# Mutating a nanobody against uroporphyrin-III C-methyltransferase

The starting design was a 119-residue nanobody that laid its CDR3 along a strand of Desulfovibrio uroporphyrin-III C-methyltransferase, with CDR2 and the framework against a neighbouring helix and loops. All structures and outcomes here were computed, so real binding may differ.

Target: MDIILRRVYAHDVEPAGIRVLVDRLWPRGISKSAALWDVWLKDIAPSDNLRKWFAHDEAKWPEFKERYFAELDAAPAAVAQLQTILRQNQTVILLYAAKDTEMNNAAALRGYIEEKAREN

Starting nanobody: QVQLQESGGGLVQAGGSLRLSCAASGYSIIPFPLGWYRQAPGKEREFVAAIDTGRRTEYADSVKGRFTISRDNAKNTVYLQMNSLKPEDTAVYYCAAFRETPTIWVKYWGQGTQVTVSS

Numbering is sequential along each chain, with no antibody scheme. The binder's W105 and K107 paired backbone to backbone with target W40 and D38. In the framework, Y37 and F47 covered target S33, A34 and L36, while W109 hydrogen-bonded to target D38.

Every mutation was made in the binder, on the best design so far (the template).

## Step 1: T103Y/W105L

In CDR3, T103 rested on target D43, and W105 spread across target W26 and W37 through W40. In the computational screen, T103Y/W105L was predicted to weaken binding greatly. No reliable pose emerged. Leucine may have been too small to replace the indole, though the tyrosine could also have hurt.

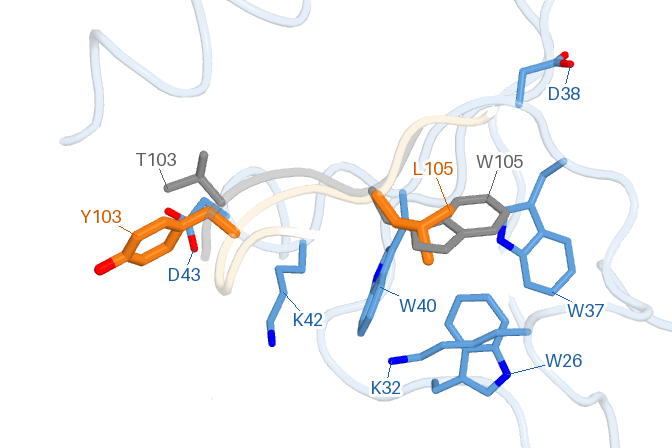
T103Y/W105L near target W26, W40 and D43, with old side chains gray, new ones orange and target residues blue. The close-ups each come from a single predicted structure, whose polar contacts are dashed; some don't hold up in repeat predictions, and the text doesn't count them.

## Step 2: P102W/V106R

CDR3's P102 only grazed target K42, as V106 did target D38 and V39. If I had to sum up the prediction in a word, it'd be worse. W102 added no real contact, R106 leaned on target V39, and binder E100 lost its salt bridge to target K42, perhaps because the loop shifted.

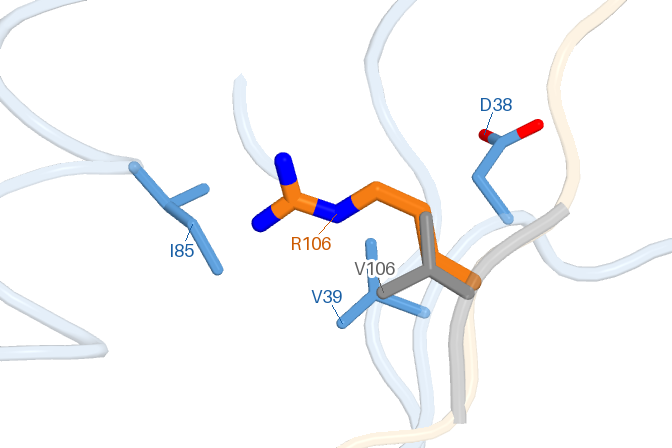
V106R beside target D38 and V39.

## Step 3: P102Y/I104D

P102 sat at the fringe, by target K42, while I104 lay against target V39 and L41. As a variant of the template, this was a far weaker predicted binder, with no dependable placement. A carboxylate probably suited that hydrophobic patch poorly, since burying charge costs hydration.

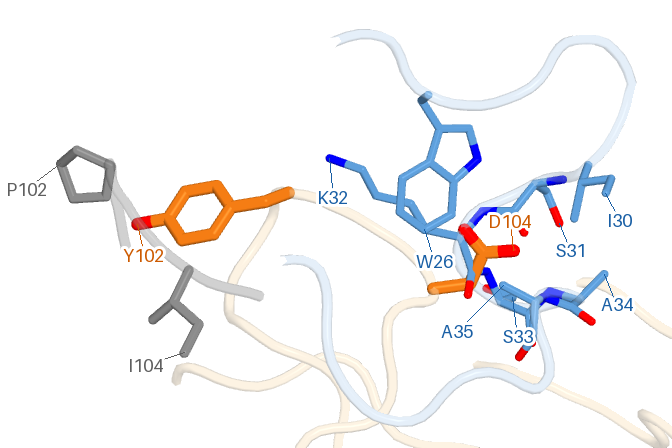
P102Y/I104D laid onto the template's pose, with target W26, K32 and S33.

## Step 4: E58Y/V106H

E58, in CDR2, hydrogen-bonded to target S31 and S33, and V106 skimmed target D38 and V39. Bottom line on E58Y/V106H: much poorer predicted binding. The pose was too uncertain to read, but tyrosine may have failed to replace glutamate as an acceptor for the serines.

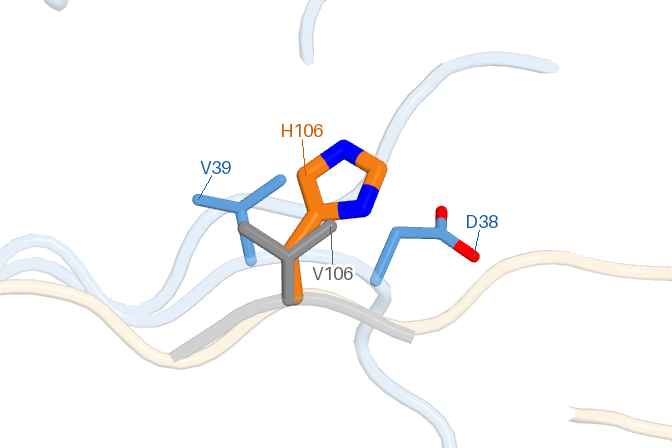
V106H next to target D38 and V39.

## Step 5: E58H/I104N

These mutations replaced the partner of target S31 and S33 and the side chain covering target V39 and L41. Following them, the nanobody was expected to bind far less tightly. It found no convincing pose. Asparagine is uncharged, so polarity alone may be unwelcome at 104, although E58H confounded that reading.

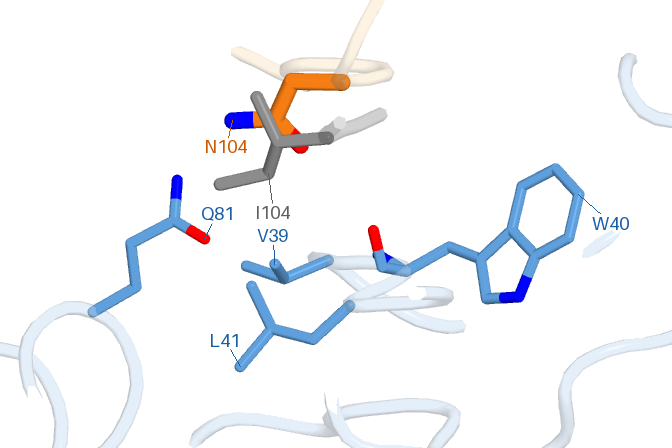
I104N overlaid on the template's pose, near target V39 and L41.

## Step 6: E100V/W105Y

CDR3's E100 formed salt bridges with target K32 and K42, and W105 lay among target W26, W37 and W40. In the screen, E100V/W105Y was predicted to weaken binding sharply, leaving no trustworthy complex. Keeping an aromatic ring at 105 was apparently insufficient when the nearby negative charge went too.

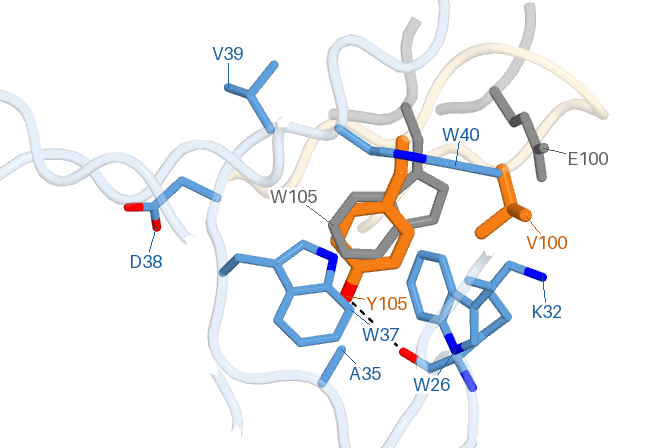
E100V/W105Y with target W26, K32, W37 and W40.

## Step 7: F98L/V106T

F98, early in CDR3, rested against target S33, while V106 brushed the target strand. In a word, the prediction was neutral, and the template stayed. L98 made no lasting contact, T106 remained peripheral, and binder E100 lost its bridge to target K42. Neither that bridge nor the phenyl contact seemed essential, so the bridge alone was unlikely to explain step 2.

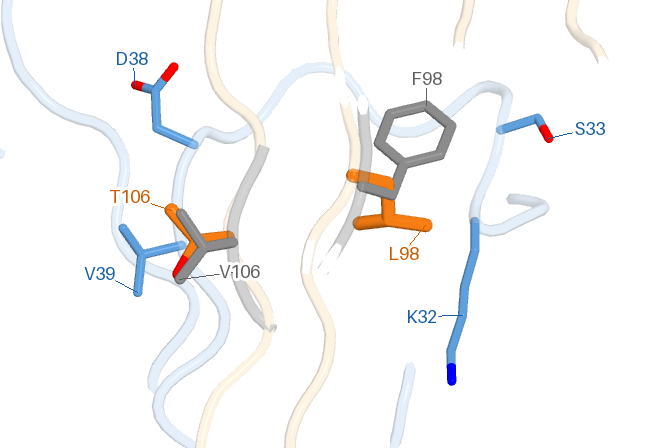
F98L/V106T near target K32, S33, D38 and V39.

## Step 8: I30S/F98W

I30, in CDR1, had no stable contact, and F98 touched only target S33. Relative to the template, I30S/F98W was a much stronger binder in the model, and it became the new template.

W98 covered both target K32 and S33. Binder K107 gained hydrogen bonds to their backbones and W109 settled onto target L36, although E100's bridge to target K42 went. The larger ring probably seated the binder better on the helix. S30 stayed out of contact, but its contribution wasn't tested separately.

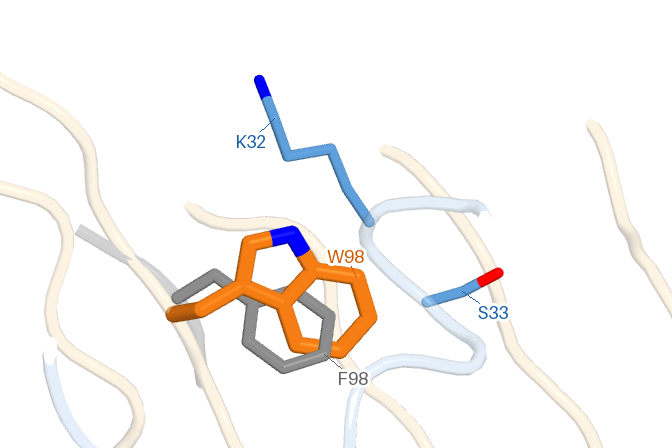
F98W against target K32 and S33.

## Step 9: R56S/V106L

CDR2's R56 had no consistent contact, and V106 now only grazed target D38. The bottom line here was improved predicted binding, and both mutations were carried forward.

L106 reached target V39. Binder E100 regained its salt bridge with target K42 and packed against it, while T101 added a backbone hydrogen bond to that lysine. Leucine's extra reach plausibly helped settle CDR3 along the strand, though R56S may have helped indirectly.

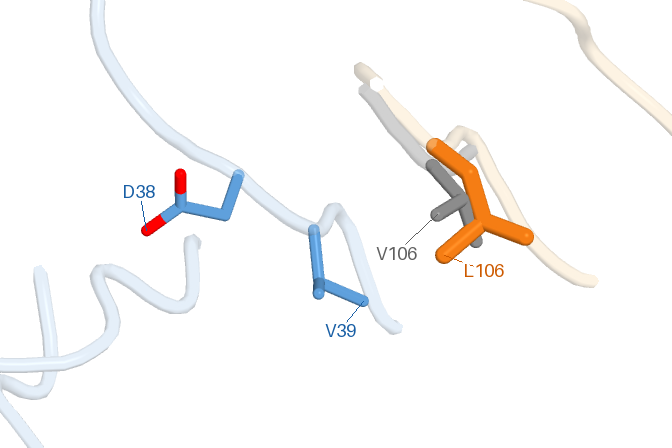
V106L beside target D38 and V39.

## Step 10: W98S/L106V

W98 lay over target K32 and S33, and L106 over target V39. With both shortened, the nanobody was expected to bind much less tightly, and its placement became unreliable. Valine had served at 106 in earlier templates, so I suspect mainly the missing indole.

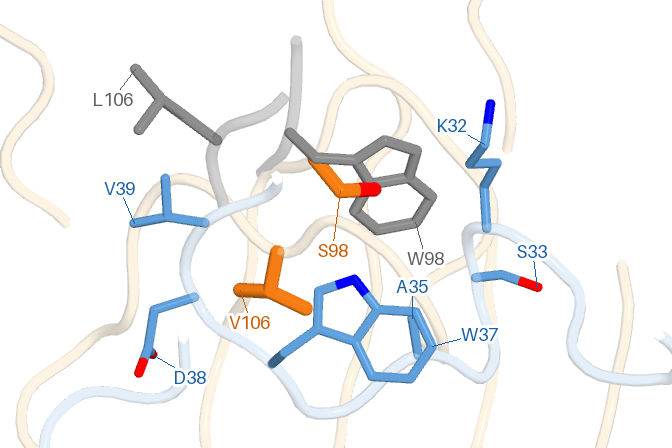
W98S/L106V laid onto the template's pose, with target K32, S33 and V39.

## Step 11: I104F/K107D

I104 contacted target V39 and L41. K107 hydrogen-bonded to the backbone of target K32, S33 and A35, besides pairing with D38. The screen predicted that I104F/K107D would weaken binding severely, and it gave no clear pose. Aspartate cannot donate hydrogen bonds to carbonyls as lysine does, and target D38 may have repelled it. Phenylalanine's own effect remained unknown.

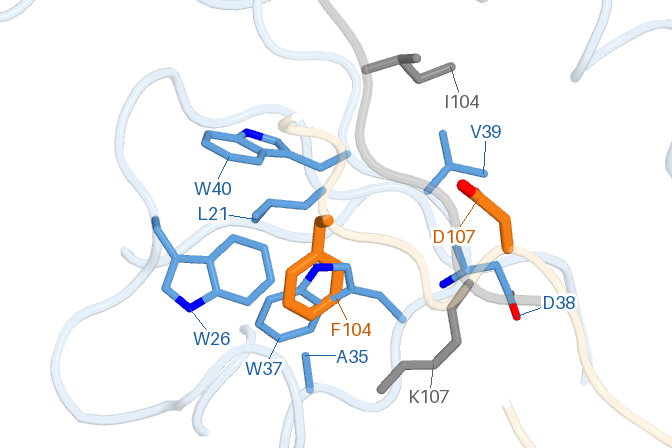
I104F/K107D superimposed on the template's pose, near target A35, D38 and V39.

## Step 12: E58L/P102Q

In this template, E58 hydrogen-bonded to target S33, and P102 hardly met target K42. Summed up briefly, the prediction was far worse. L58 merely brushed target S31 and S33, and Q102 stayed marginal. Binder K107 lost its bond to target S33 while gaining contact with D38. Losing polar partners around that serine was the likely cost.

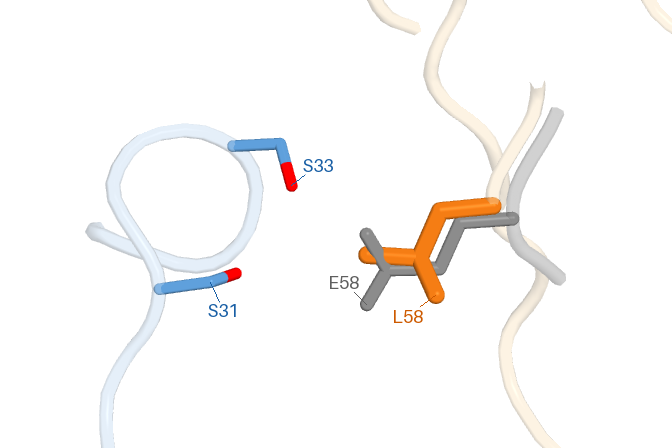
E58L facing target S31 and S33.

## Step 13: W98V/K107D

Both original residues held target K32 and S33, W98 by packing and K107 by hydrogen bonding. Compared with the template, W98V/K107D was a much weaker predicted binder. No credible pose was available to explain it, but both mutations probably undermined the same hold on the helix.

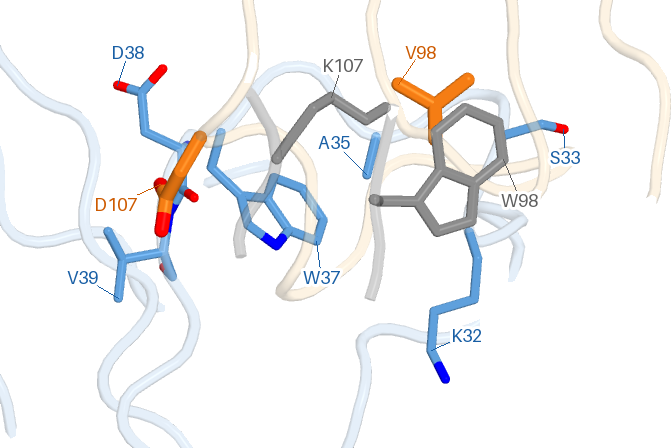
W98V/K107D placed on the template's pose, with target K32, S33, A35 and D38.

## Step 14: E100Y/W105G

E100 bridged target K32 and K42, while W105 touched the target's tryptophan cluster plus K32, A35 and V39. Bottom line on this pair: far poorer predicted binding, without a settled pose. Losing both charge pairing and the indole probably mattered, and glycine may also have loosened the loop.

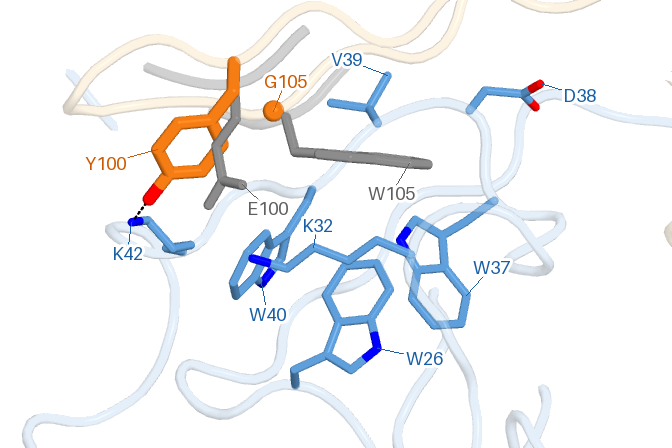
E100Y/W105G among target W26, K32, W37, W40 and K42.

## Step 15: W98Q/P102G

W98 covered target K32 and S33, and P102 skirted target K42. After W98Q/P102G, the nanobody was expected to bind less tightly.

Q98 kept only target K32, G102 lost touch, and E100 let go of target K42. Binder E58 switched from target S33 to S31. New contacts from T103 to target D43 and I104 to target Q81 apparently couldn't offset thinner helix coverage or a more flexible loop.

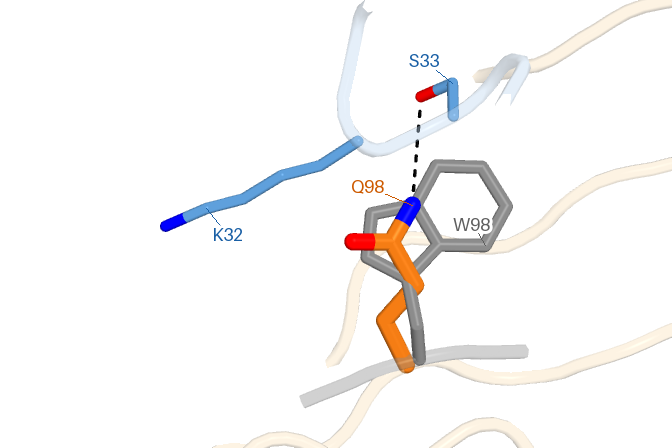
W98Q beside target K32 and S33.

## Step 16: T103Y/W105L

T103 now paired with the backbone of target K42 as well as touching D43, and W105 still lay in the tryptophan cluster. In the screen, this pair was predicted to weaken binding greatly, as in step 1.

This time the pose was readable. Y103 preserved threonine's contacts. L105 kept the backbone bond to target W40 and contact with W37 and W40, but lost W26, K32, A35 and V39. The binder's hold on target K32 and K42 thinned elsewhere too. That pointed toward the smaller side chain at 105, without isolating it.

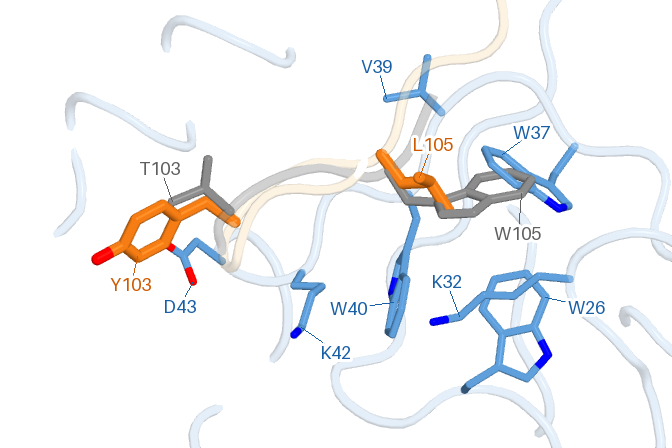
T103Y/W105L with target W26, W37, W40, K42 and D43.

## The best design and what the predictions favor

The best design came from step 9 and carried I30S/R56S/F98W/V106L. It was predicted to bind far better than the start, with a confidently modelled interface.

Final nanobody: QVQLQESGGGLVQAGGSLRLSCAASGYSISPFPLGWYRQAPGKEREFVAAIDTGRSTEYADSVKGRFTISRDNAKNTVYLQMNSLKPEDTAVYYCAAWRETPTIWLKYWGQGTQVTVSS

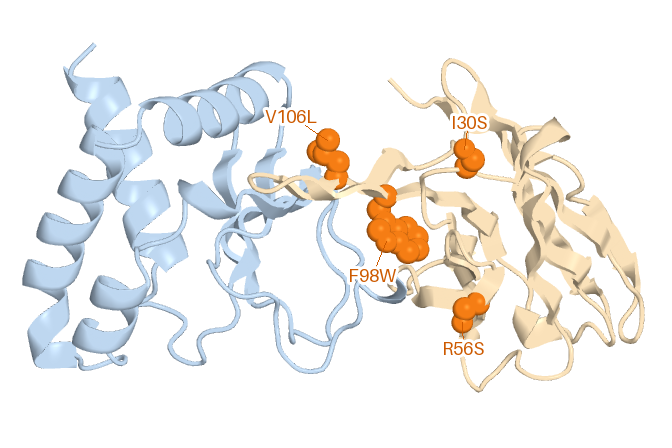
The final complex, with the target pale blue, the binder pale orange and the side chains of I30S/R56S/F98W/V106L as orange spheres.

Mutations always came in pairs, so preferences at single positions are inferences. Along the target strand, the predictions favor CDR3 backbone pairing, a broad tryptophan at binder position 105, and aliphatic side chains at 104 and 106 over the target's V39/L41 patch. At the target's K32 and S33, they favor tryptophan at 98, a lysine donor at 107 and a glutamate acceptor at 58, with binder E100 meeting the target's lysines.

They argue against shrinking W105 or W98, making I104 polar, reversing the charge of K107, or giving up the binder's acids at 58 and 100.